Q: The target is the bacterial cold shock-like protein CspA: MATGTVKWFNDVKGFGFITPDDGSDDLFAHFSEIQAKGFKSLQENQRVSFDVKRGPKGKQAANIQPL

The starting antibody Fv is: VH: EVQLVESGGGLVQPGGSLRLSCAASGFTSSVQIINWVRQAPGKGLEWVGEIIIADFVETTHYAESVKGRFTISRDDSKNSLYLQMNSLKTEDTAVYYCAREVFYTSRGESPRSKNAPWGQGTTVTVSS VL: DIVMTQTPLSLSVTPGQPASISCKSSQSLRGNTGKNWLNWVLQKPGQSPQRLIYEASKRASGVPDRFSGSGSGTDFTLKISRVEAEDVGVYYCMQDLGGPTFGQGTKLEIK

This is the structural model for those sequences.
């Protein structure tokens, strides 16, 4: 489990990026990975926890939870 | 260098179908947004639809004027996108472009591109 | 759909003089994170469109610094500090907050 800060998120397109606290590269964040009831969105500078999941095109955030 | 090449345009009768292709190369980003945009003769640019592609994610959106008639799809083995156009109308006559979107990434920059690449376009004429 | 309105629709400019194009959107293009989802695109005669500006004010790679974008929310401006002959063409504003939409275009000509 890692932590970080939401860099930006576009509610209409359903994706954005999270800046990890450990200084690693920003991670792609898709709305389907947001673990919140109701509206699945993230706000600028929101604090989150997440897992890192690896795909063919690189790493992404998974199991994203508000802190 | 990112390159986009459209093909598949032609003359078709109203009510007919046509499939356009967009061959894409040189992408290095973890997420890609590709748009289809058209330009009727002597008119301005009009958005047709988009596909958002990342690992395990594929989402499409369409302009109201084409929703239900046009479908965007991809073929990963050919690194290509398609615009399937059904129930064509004379109003669909245009040059069709595919274009890559630019967005902020981890390094504070857009994906590298000399001209925020648009293809050269392919012409669709819908006429009886 | 988000409606994009450009003014003027046509400009005739003496080389070396400035030009300014306005774009208004029917709703705010400022996303939930403060980013403005506004682009400027140029289509030169006989060519495919090319992006000049993204995020309202950031120049695309290779775009000369005489092009600048400004504005926020619903009101945006593209400025060319000194128009050159190669700048002729049609300029479009385009939002990409949602499904992209374009302004009507502004034709820039050299007088």
């Amino acid at each position: 489990m890692a932590t970080g800060t939401v860099k930006w998120f576009n509610d209409v397109k359903g994706f954005g990026f999270i800046t990890p606290d450990d200084g690693s590269d920003d991670l792609f964040a898709h709305f389907s990975e947001i673990q919140a009831k109701g509206f699945k969105s993230l706000q600028e500078n929101q604090r989150v926890s997440f897992d890192v999941k690896r795909g063919p095109k690189g790493k992404q955030a998974a199991n994203i939870q508000p802190l | 260098e990112v390159q986009l090449v459209e093909s598949g345009g032609g003359l078709v009768q109203p009510g007919g179908s046509l499939r356009l292709s967009c061959a894409a190369s040189g992408f290095t980003s973890s997420v890609q947004i590709i748009n289809w945009v058209r330009q009727a003769p002597g008119k301005g640019l009009e958005w047709v639809g988009e596909i958002i592609i990342a690992d395990f994610v594929e989402t499409t959106h369409y302009a109201e004027s084409v929703k239900g008639r046009f479908t965007i799809s991809r073929d990963d083995s050919k690194n290509s996108l398609y615009l399937q156009m059904n129930s064509l109308k004379t109003e669909d006559t245009a040059v069709y472009y595919c274009a890559r979107e630019v967005f902020y990434t981890s390094r504070g920059e857009s994906p590298r591109s000399k001209n925020a690449p648009w293809g050269q376009g392919t012409t669709v004429t819908v006429s009886s | 759909d988000i409606v994009m309105t450009q003014t003027p629709l046509s400009l005739s400019v003496t080389p070396g003089q400035p030009a300014s194009i306005s774009c208004k959107s029917s709703q705010s293009l400022r996303g939930n994170t403060g980013k403005n989802w506004l682009n400027w695109v140029l289509q030169k005669p006989g060519q495919s469109p090319q992006r000049l500006i993204y995020e309202a004010s950031k120049r695309a790679s290779g775009v000369p610094d005489r092009f600048s974008g400004s504005g926020s929310g619903t009101d945006f401006t593209l400025k060319i500090s000194r128009v050159e002959a190669e700048d002729v063409g049609v300029y479009y504003c385009m939002q990409d907050l949602g499904g992209p939409t374009f302004g009507q275009g502004t034709k820039l000509e050299i007088k």

A: All structures and binding effects here are computed rather than measured, and may be mistaken.

Q: With the binder's heavy chain (HC) and light chain (LC) each numbered sequentially, what does LC K35I do?

A: It is computed to be strongly favorable, and this design becomes the current lead. In CDR-L1, LC Lys35 only grazes target Trp8, whereas isoleucine packs against it. A branched hydrocarbon probably suits that aromatic ring better than a flexible, charged side chain.

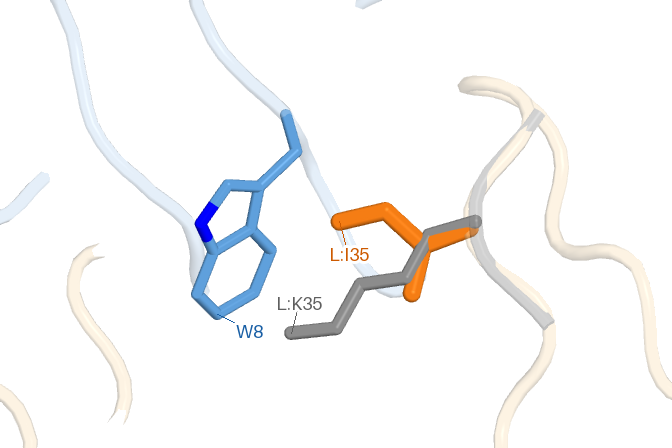
LC K35I beside target Trp8, with the old side chain gray, the new one orange and the target blue. Dashes in these pictures mark polar contacts in a single prediction; only those that persist from model to model count as bonds in the text.

Q: What about HC V57Y + F103H?

A: The calculation strongly disfavors the pair. HC Tyr57 keeps valine's packing on target Phe28 and His30 and adds a hydrogen bond to Glu33. In CDR-H3, however, HC Phe103 lies against target Trp8, Phe15 and Phe17, and histidine holds no steady contact. Losing that aromatic packing is the likelier cause, though neither substitution is tested alone.

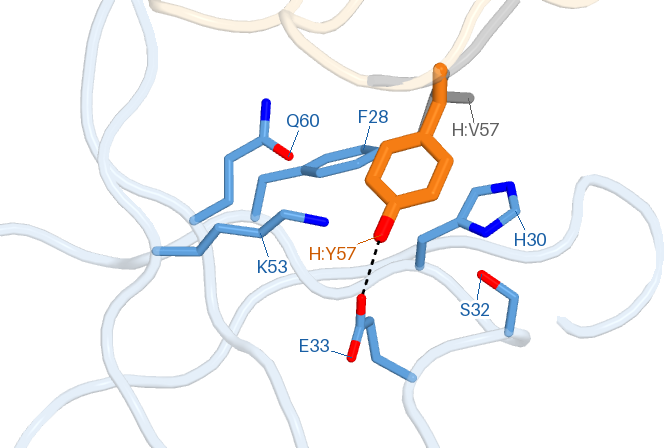
HC V57Y with target Phe28, His30 and Glu33.

Q: How does HC R107S + LC L97T fare?

A: It is predicted to be harmful. HC Arg107 hydrogen-bonds to the target backbone at Pro20, Gly23 and Ser24, while serine merely brushes Lys7 and Asp26. LC Thr97 keeps leucine's backbone bond to target Asn10, but LC Trp37 and Asp96 lose hold of target Lys13. Either substitution could be responsible.

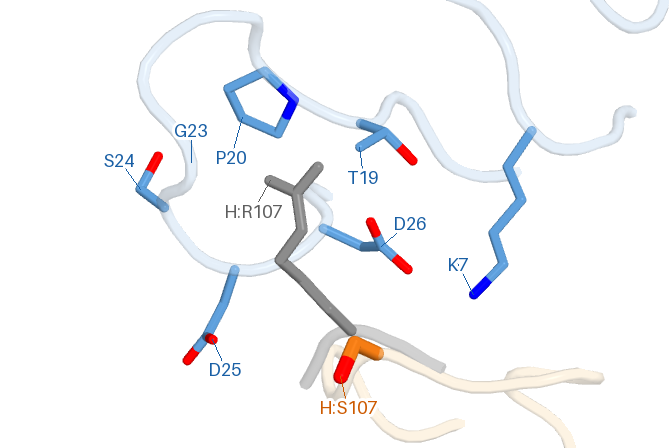
HC R107S with target Pro20, Gly23 and Ser24.

Q: And HC E109P?

A: This is computed to be highly unfavorable. HC Glu109 makes only slight contact with target Lys7, and the proline design cannot be placed reliably on the target, so contacts offer no explanation. Proline may restrict the CDR-H3 backbone in a way the loop cannot accommodate.

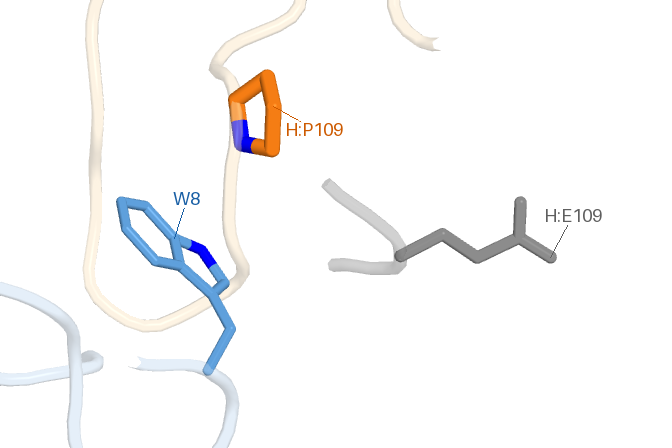
HC E109P near target Trp8, with the variant laid onto the earlier design's pose.

Q: What happens with LC G34A + L97P?

A: The design is disfavored by the calculation. LC Ala34 gains a backbone hydrogen bond to target Glu44, which glycine only skims. In CDR-L3, LC Pro97 loses leucine's backbone bond to target Asn10. Proline's rigid ring and missing amide hydrogen make it the more plausible culprit.

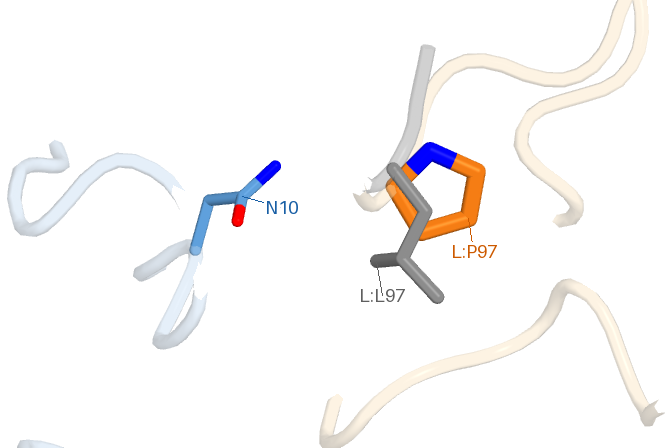
LC L97P beside target Asn10.

Q: How does HC Y104I + LC G34S compare?

A: It is predicted to be helpful, and both substitutions join the current lead. HC Tyr104 has little contact with target Phe17, and isoleucine has no stable partner. LC Ser34 improves on glycine's faint contact by hydrogen-bonding to target Glu44 through both backbone and hydroxyl. Nearby, LC Asn32 gains bonds to the target backbone at Phe9 and Asp11 while losing its bond to Ser41. This polar network may explain the gain, but the credit belongs to the pair.

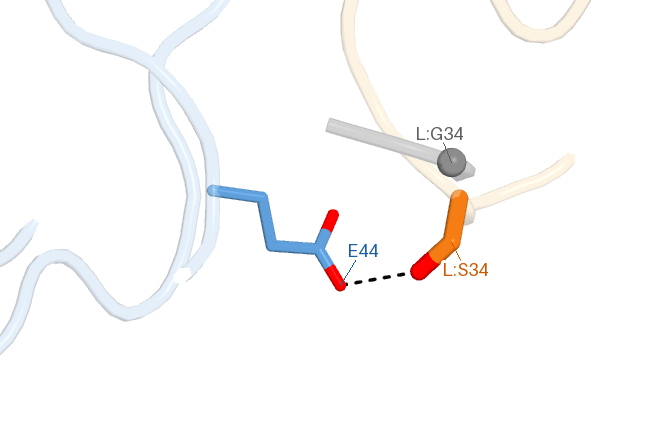
LC G34S beside target Glu44.

Q: What does HC S106R + G108D do?

A: It is computed to be roughly neutral, so the lead stays. Like serine, HC Arg106 only skirts target Lys7, Asp25 and Asp26. HC Asp108 loses glycine's backbone bond to target Lys7, while HC Arg107 picks one up. Neither new charge finds a salt bridge.

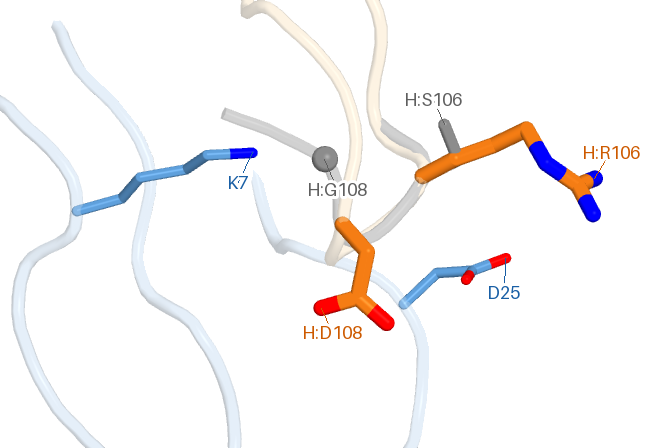
HC S106R + G108D with target Lys7 and Asp25.

Q: And HC R107Y by itself?

A: It is predicted to be harmless, but is not kept. Arginine's bonds to the target backbone at Pro20 and Ser24 disappear, and tyrosine just grazes Asp25. Those bonds therefore seem dispensable, which cautions against blaming their loss for the HC R107S + LC L97T result.

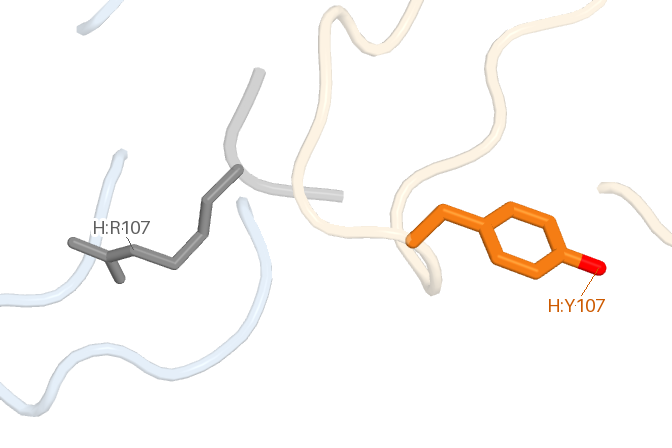
HC R107Y with the old binder laid onto the new pose and no target residue close enough to draw.

Q: What comes of LC S34H?

A: The calculation has no real preference, and serine remains. Histidine preserves the backbone and side-chain hydrogen bonds to target Glu44 and adds packing against it. Either polar side chain appears to serve, with no evident reward for extra bulk.

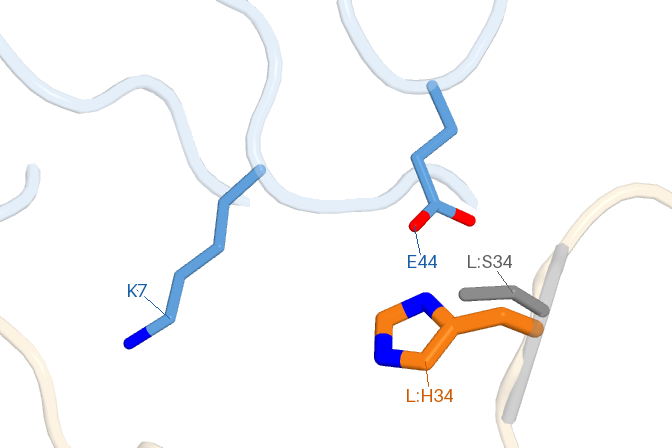
LC S34H with target Lys7 and Glu44.

Q: How about HC T105I?

A: Predicted binding is about the same, leaving the lead unchanged. HC Thr105 packs against target Phe17 and forms a backbone-to-backbone bond with Asp26. Isoleucine instead rests on target Asp25 and Asp26, apparently an even trade.

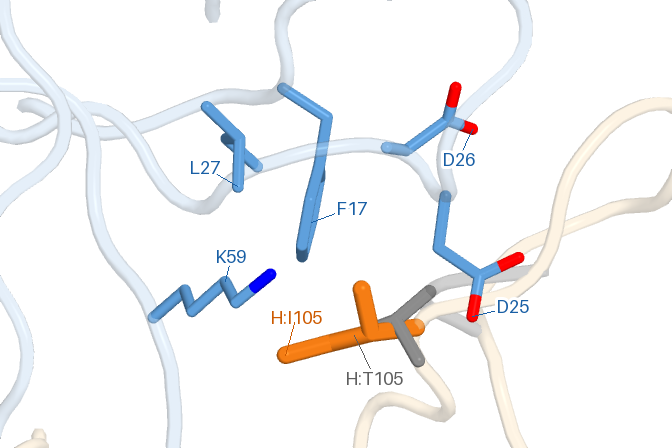
HC T105I with target Phe17, Asp25 and Asp26.

Q: What is the effect of LC N32S + W37L?

A: The pair is predicted to be very harmful. LC Asn32 bonds to the target backbone at Phe9, Asp11 and Leu42, and to the Asp11 side chain; the shorter serine retains only the Phe9 bond. LC Trp37 covers target Trp8, Asn10 and Lys13, whereas leucine scarcely reaches Asn10. Both the amide and the broad ring may matter, though their shares cannot be separated.

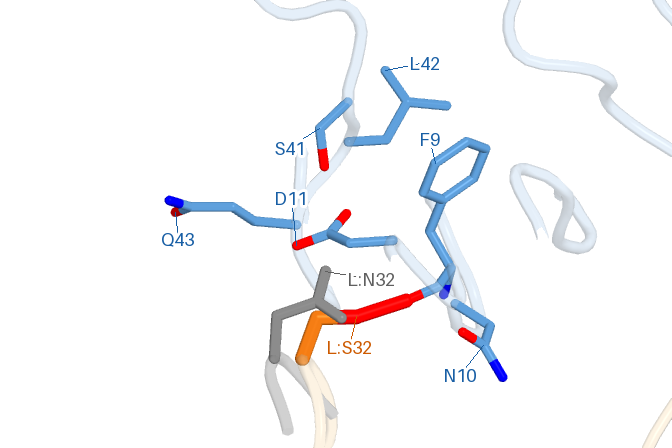
LC N32S with target Phe9, Asp11 and Leu42.

Q: And HC T105S + S106G?

A: This design is computed to be neutral and is set aside. HC Ser105 gives up threonine's hold on target Phe17 and Asp26 for glancing contacts, and HC Gly106 stays as loosely engaged near target Asp25 and Asp26 as serine. This stretch seems to contribute little.

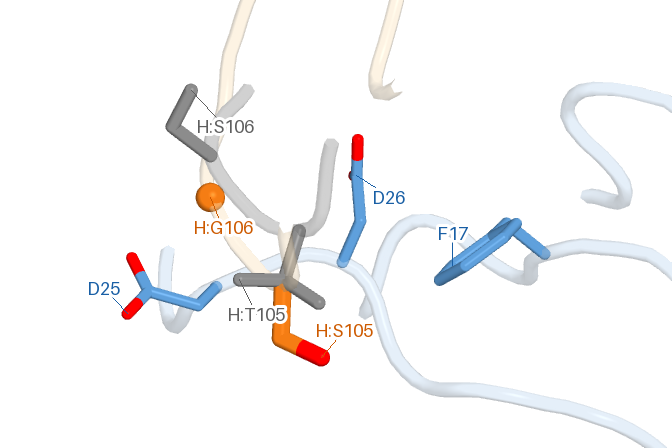
HC T105S + S106G with target Phe17, Asp25 and Asp26.

Q: Where does HC V57L + G108W land?

A: It is neither favored nor disfavored by the calculation, so the lead holds. HC Leu57 sits on target Phe28 and His30 as valine does, consistent with their similar chemistry. HC Trp108 finds no lasting contact, and the backbone bond to target Lys7 passes from HC Gly108 to HC Ser106, perhaps compensating.

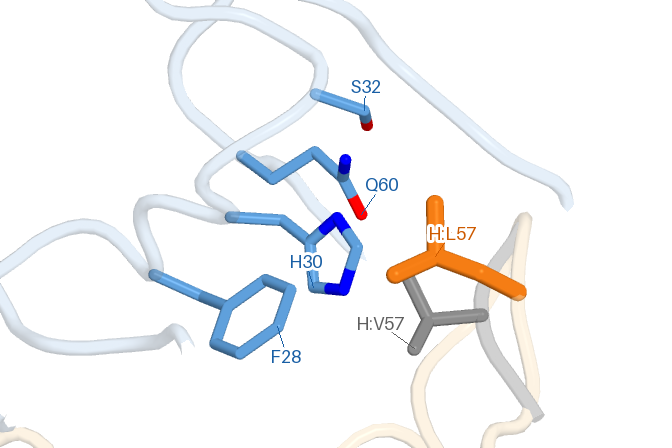
HC V57L with target Phe28 and His30.

Q: What about HC I52L + LC G99P?

A: The calculation favors this design, which becomes the current lead. In CDR-H2, HC Leu52 packs against target Phe15 just as isoleucine does. LC Pro99 lightly touches target Val12, where glycine has no steady contact. Elsewhere, HC Phe56 gains packing on target Gln60 and LC Thr33 on target Asn10, while HC Glu50 loses its salt bridge to target Lys13. These contacts do not clearly explain the gain; a better leucine fit or a stiffer CDR-L3 might.

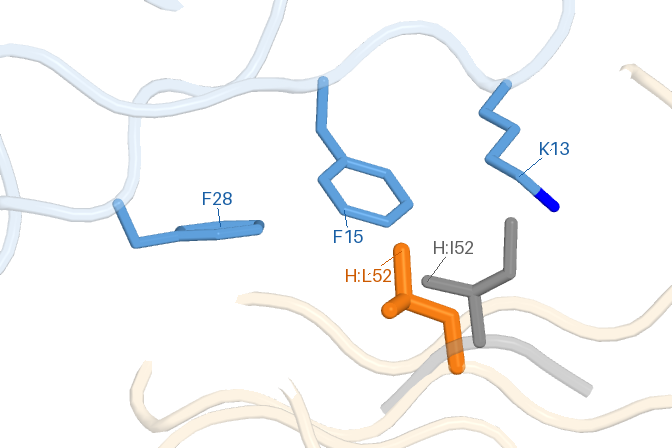
HC I52L with target Lys13, Phe15 and Phe28.

Q: How does HC S30I + P111E do?

A: It is computed to be unfavorable. In CDR-H1, HC Ile30 keeps serine's packing on target Lys57. HC Pro111 rests on target Trp8, but glutamate makes no stable contact. A carboxylate may be poorly suited to this aromatic surface, although the isoleucine could also contribute.

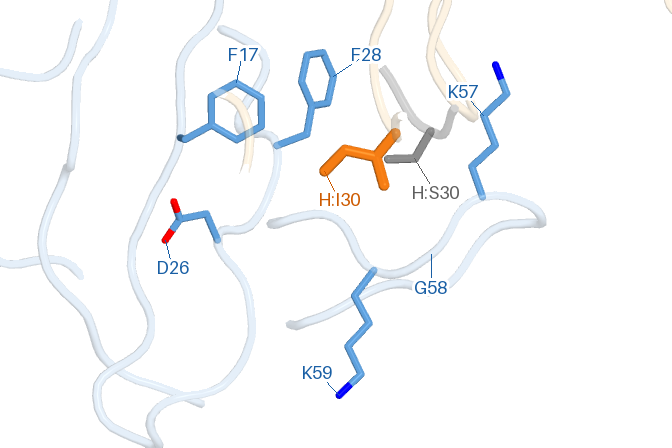
HC S30I with target Phe28 and Lys57.

Q: And HC P111V?

A: Valine is predicted to be harmless, though the lead keeps proline. Packing shifts from target Trp8 to Lys7 and Phe17, suggesting that a compact nonpolar side chain suffices here.

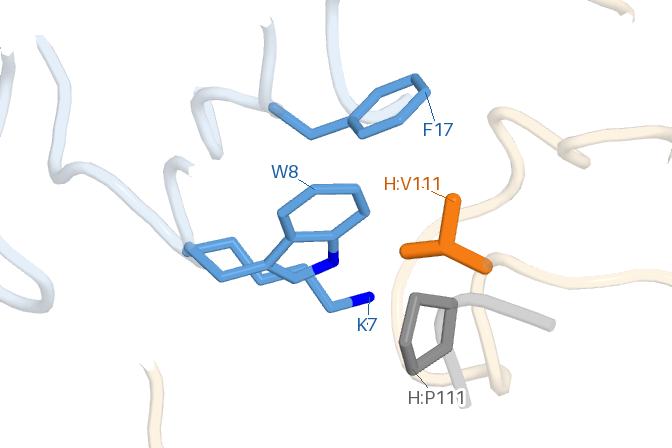
HC P111V with target Lys7, Trp8 and Phe17.

Q: What does HC E109W change?

A: Computed binding hardly moves, and glutamate stays. Tryptophan replaces a backbone hydrogen bond to target Lys7 with packing on the same residue. The negative charge thus seems unnecessary, supporting the idea that proline's penalty here comes from its backbone.

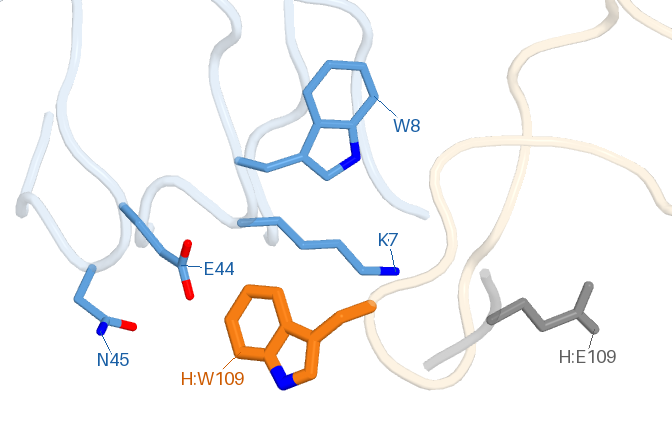
HC E109W with target Lys7 and Trp8, the old binder laid onto the new pose.

Q: Which design is best overall?

A: The one carrying HC I52L + Y104I and LC G34S + K35I + G99P. The calculation strongly favors it over the start, and its interface is predicted with confidence: VH: EVQLVESGGGLVQPGGSLRLSCAASGFTSSVQIINWVRQAPGKGLEWVGEILIADFVETTHYAESVKGRFTISRDDSKNSLYLQMNSLKTEDTAVYYCAREVFITSRGESPRSKNAPWGQGTTVTVSS VL: DIVMTQTPLSLSVTPGQPASISCKSSQSLRGNTSINWLNWVLQKPGQSPQRLIYEASKRASGVPDRFSGSGSGTDFTLKISRVEAEDVGVYYCMQDLGPPTFGQGTKLEIK

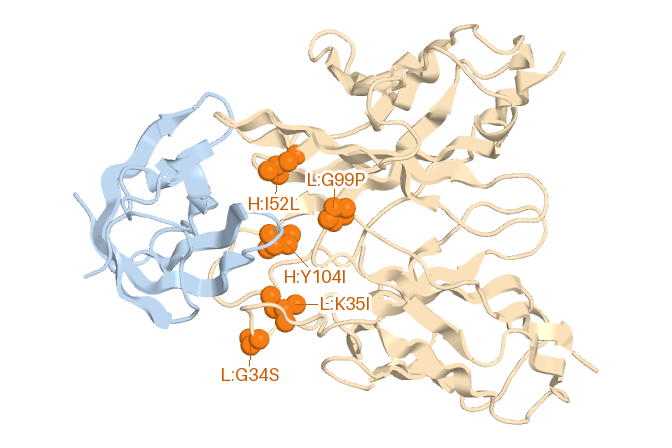
The whole final complex, with the target pale blue, the binder pale orange and side chains that differ from the start as orange spheres.

Q: What does this target want from a binder?

A: The predictions favor nonpolar cover for its aromatic face: LC Ile35 and Trp37 on target Trp8, HC Phe103 across target Trp8, Phe15 and Phe17, HC Leu52 on target Phe15, and valine or leucine at HC 57 on target Phe28 and His30. Isoleucine at LC 35 is the only gain traced to a single substitution.

Around that face, they favor hydrogen bonds from LC Asn32 to the target backbone, from serine or histidine at LC 34 to target Glu44, and from the LC Leu97 backbone to target Asn10. A compact nonpolar residue suits HC 111, while HC 105 to 109 accepts varied side chains without predicted benefit.

They disfavor lysine at LC 35 and proline at HC 109. On the less certain evidence of paired substitutions, they also argue against histidine at HC 103, glutamate at HC 111, smaller residues at LC 32 and 37, and threonine or proline at LC 97.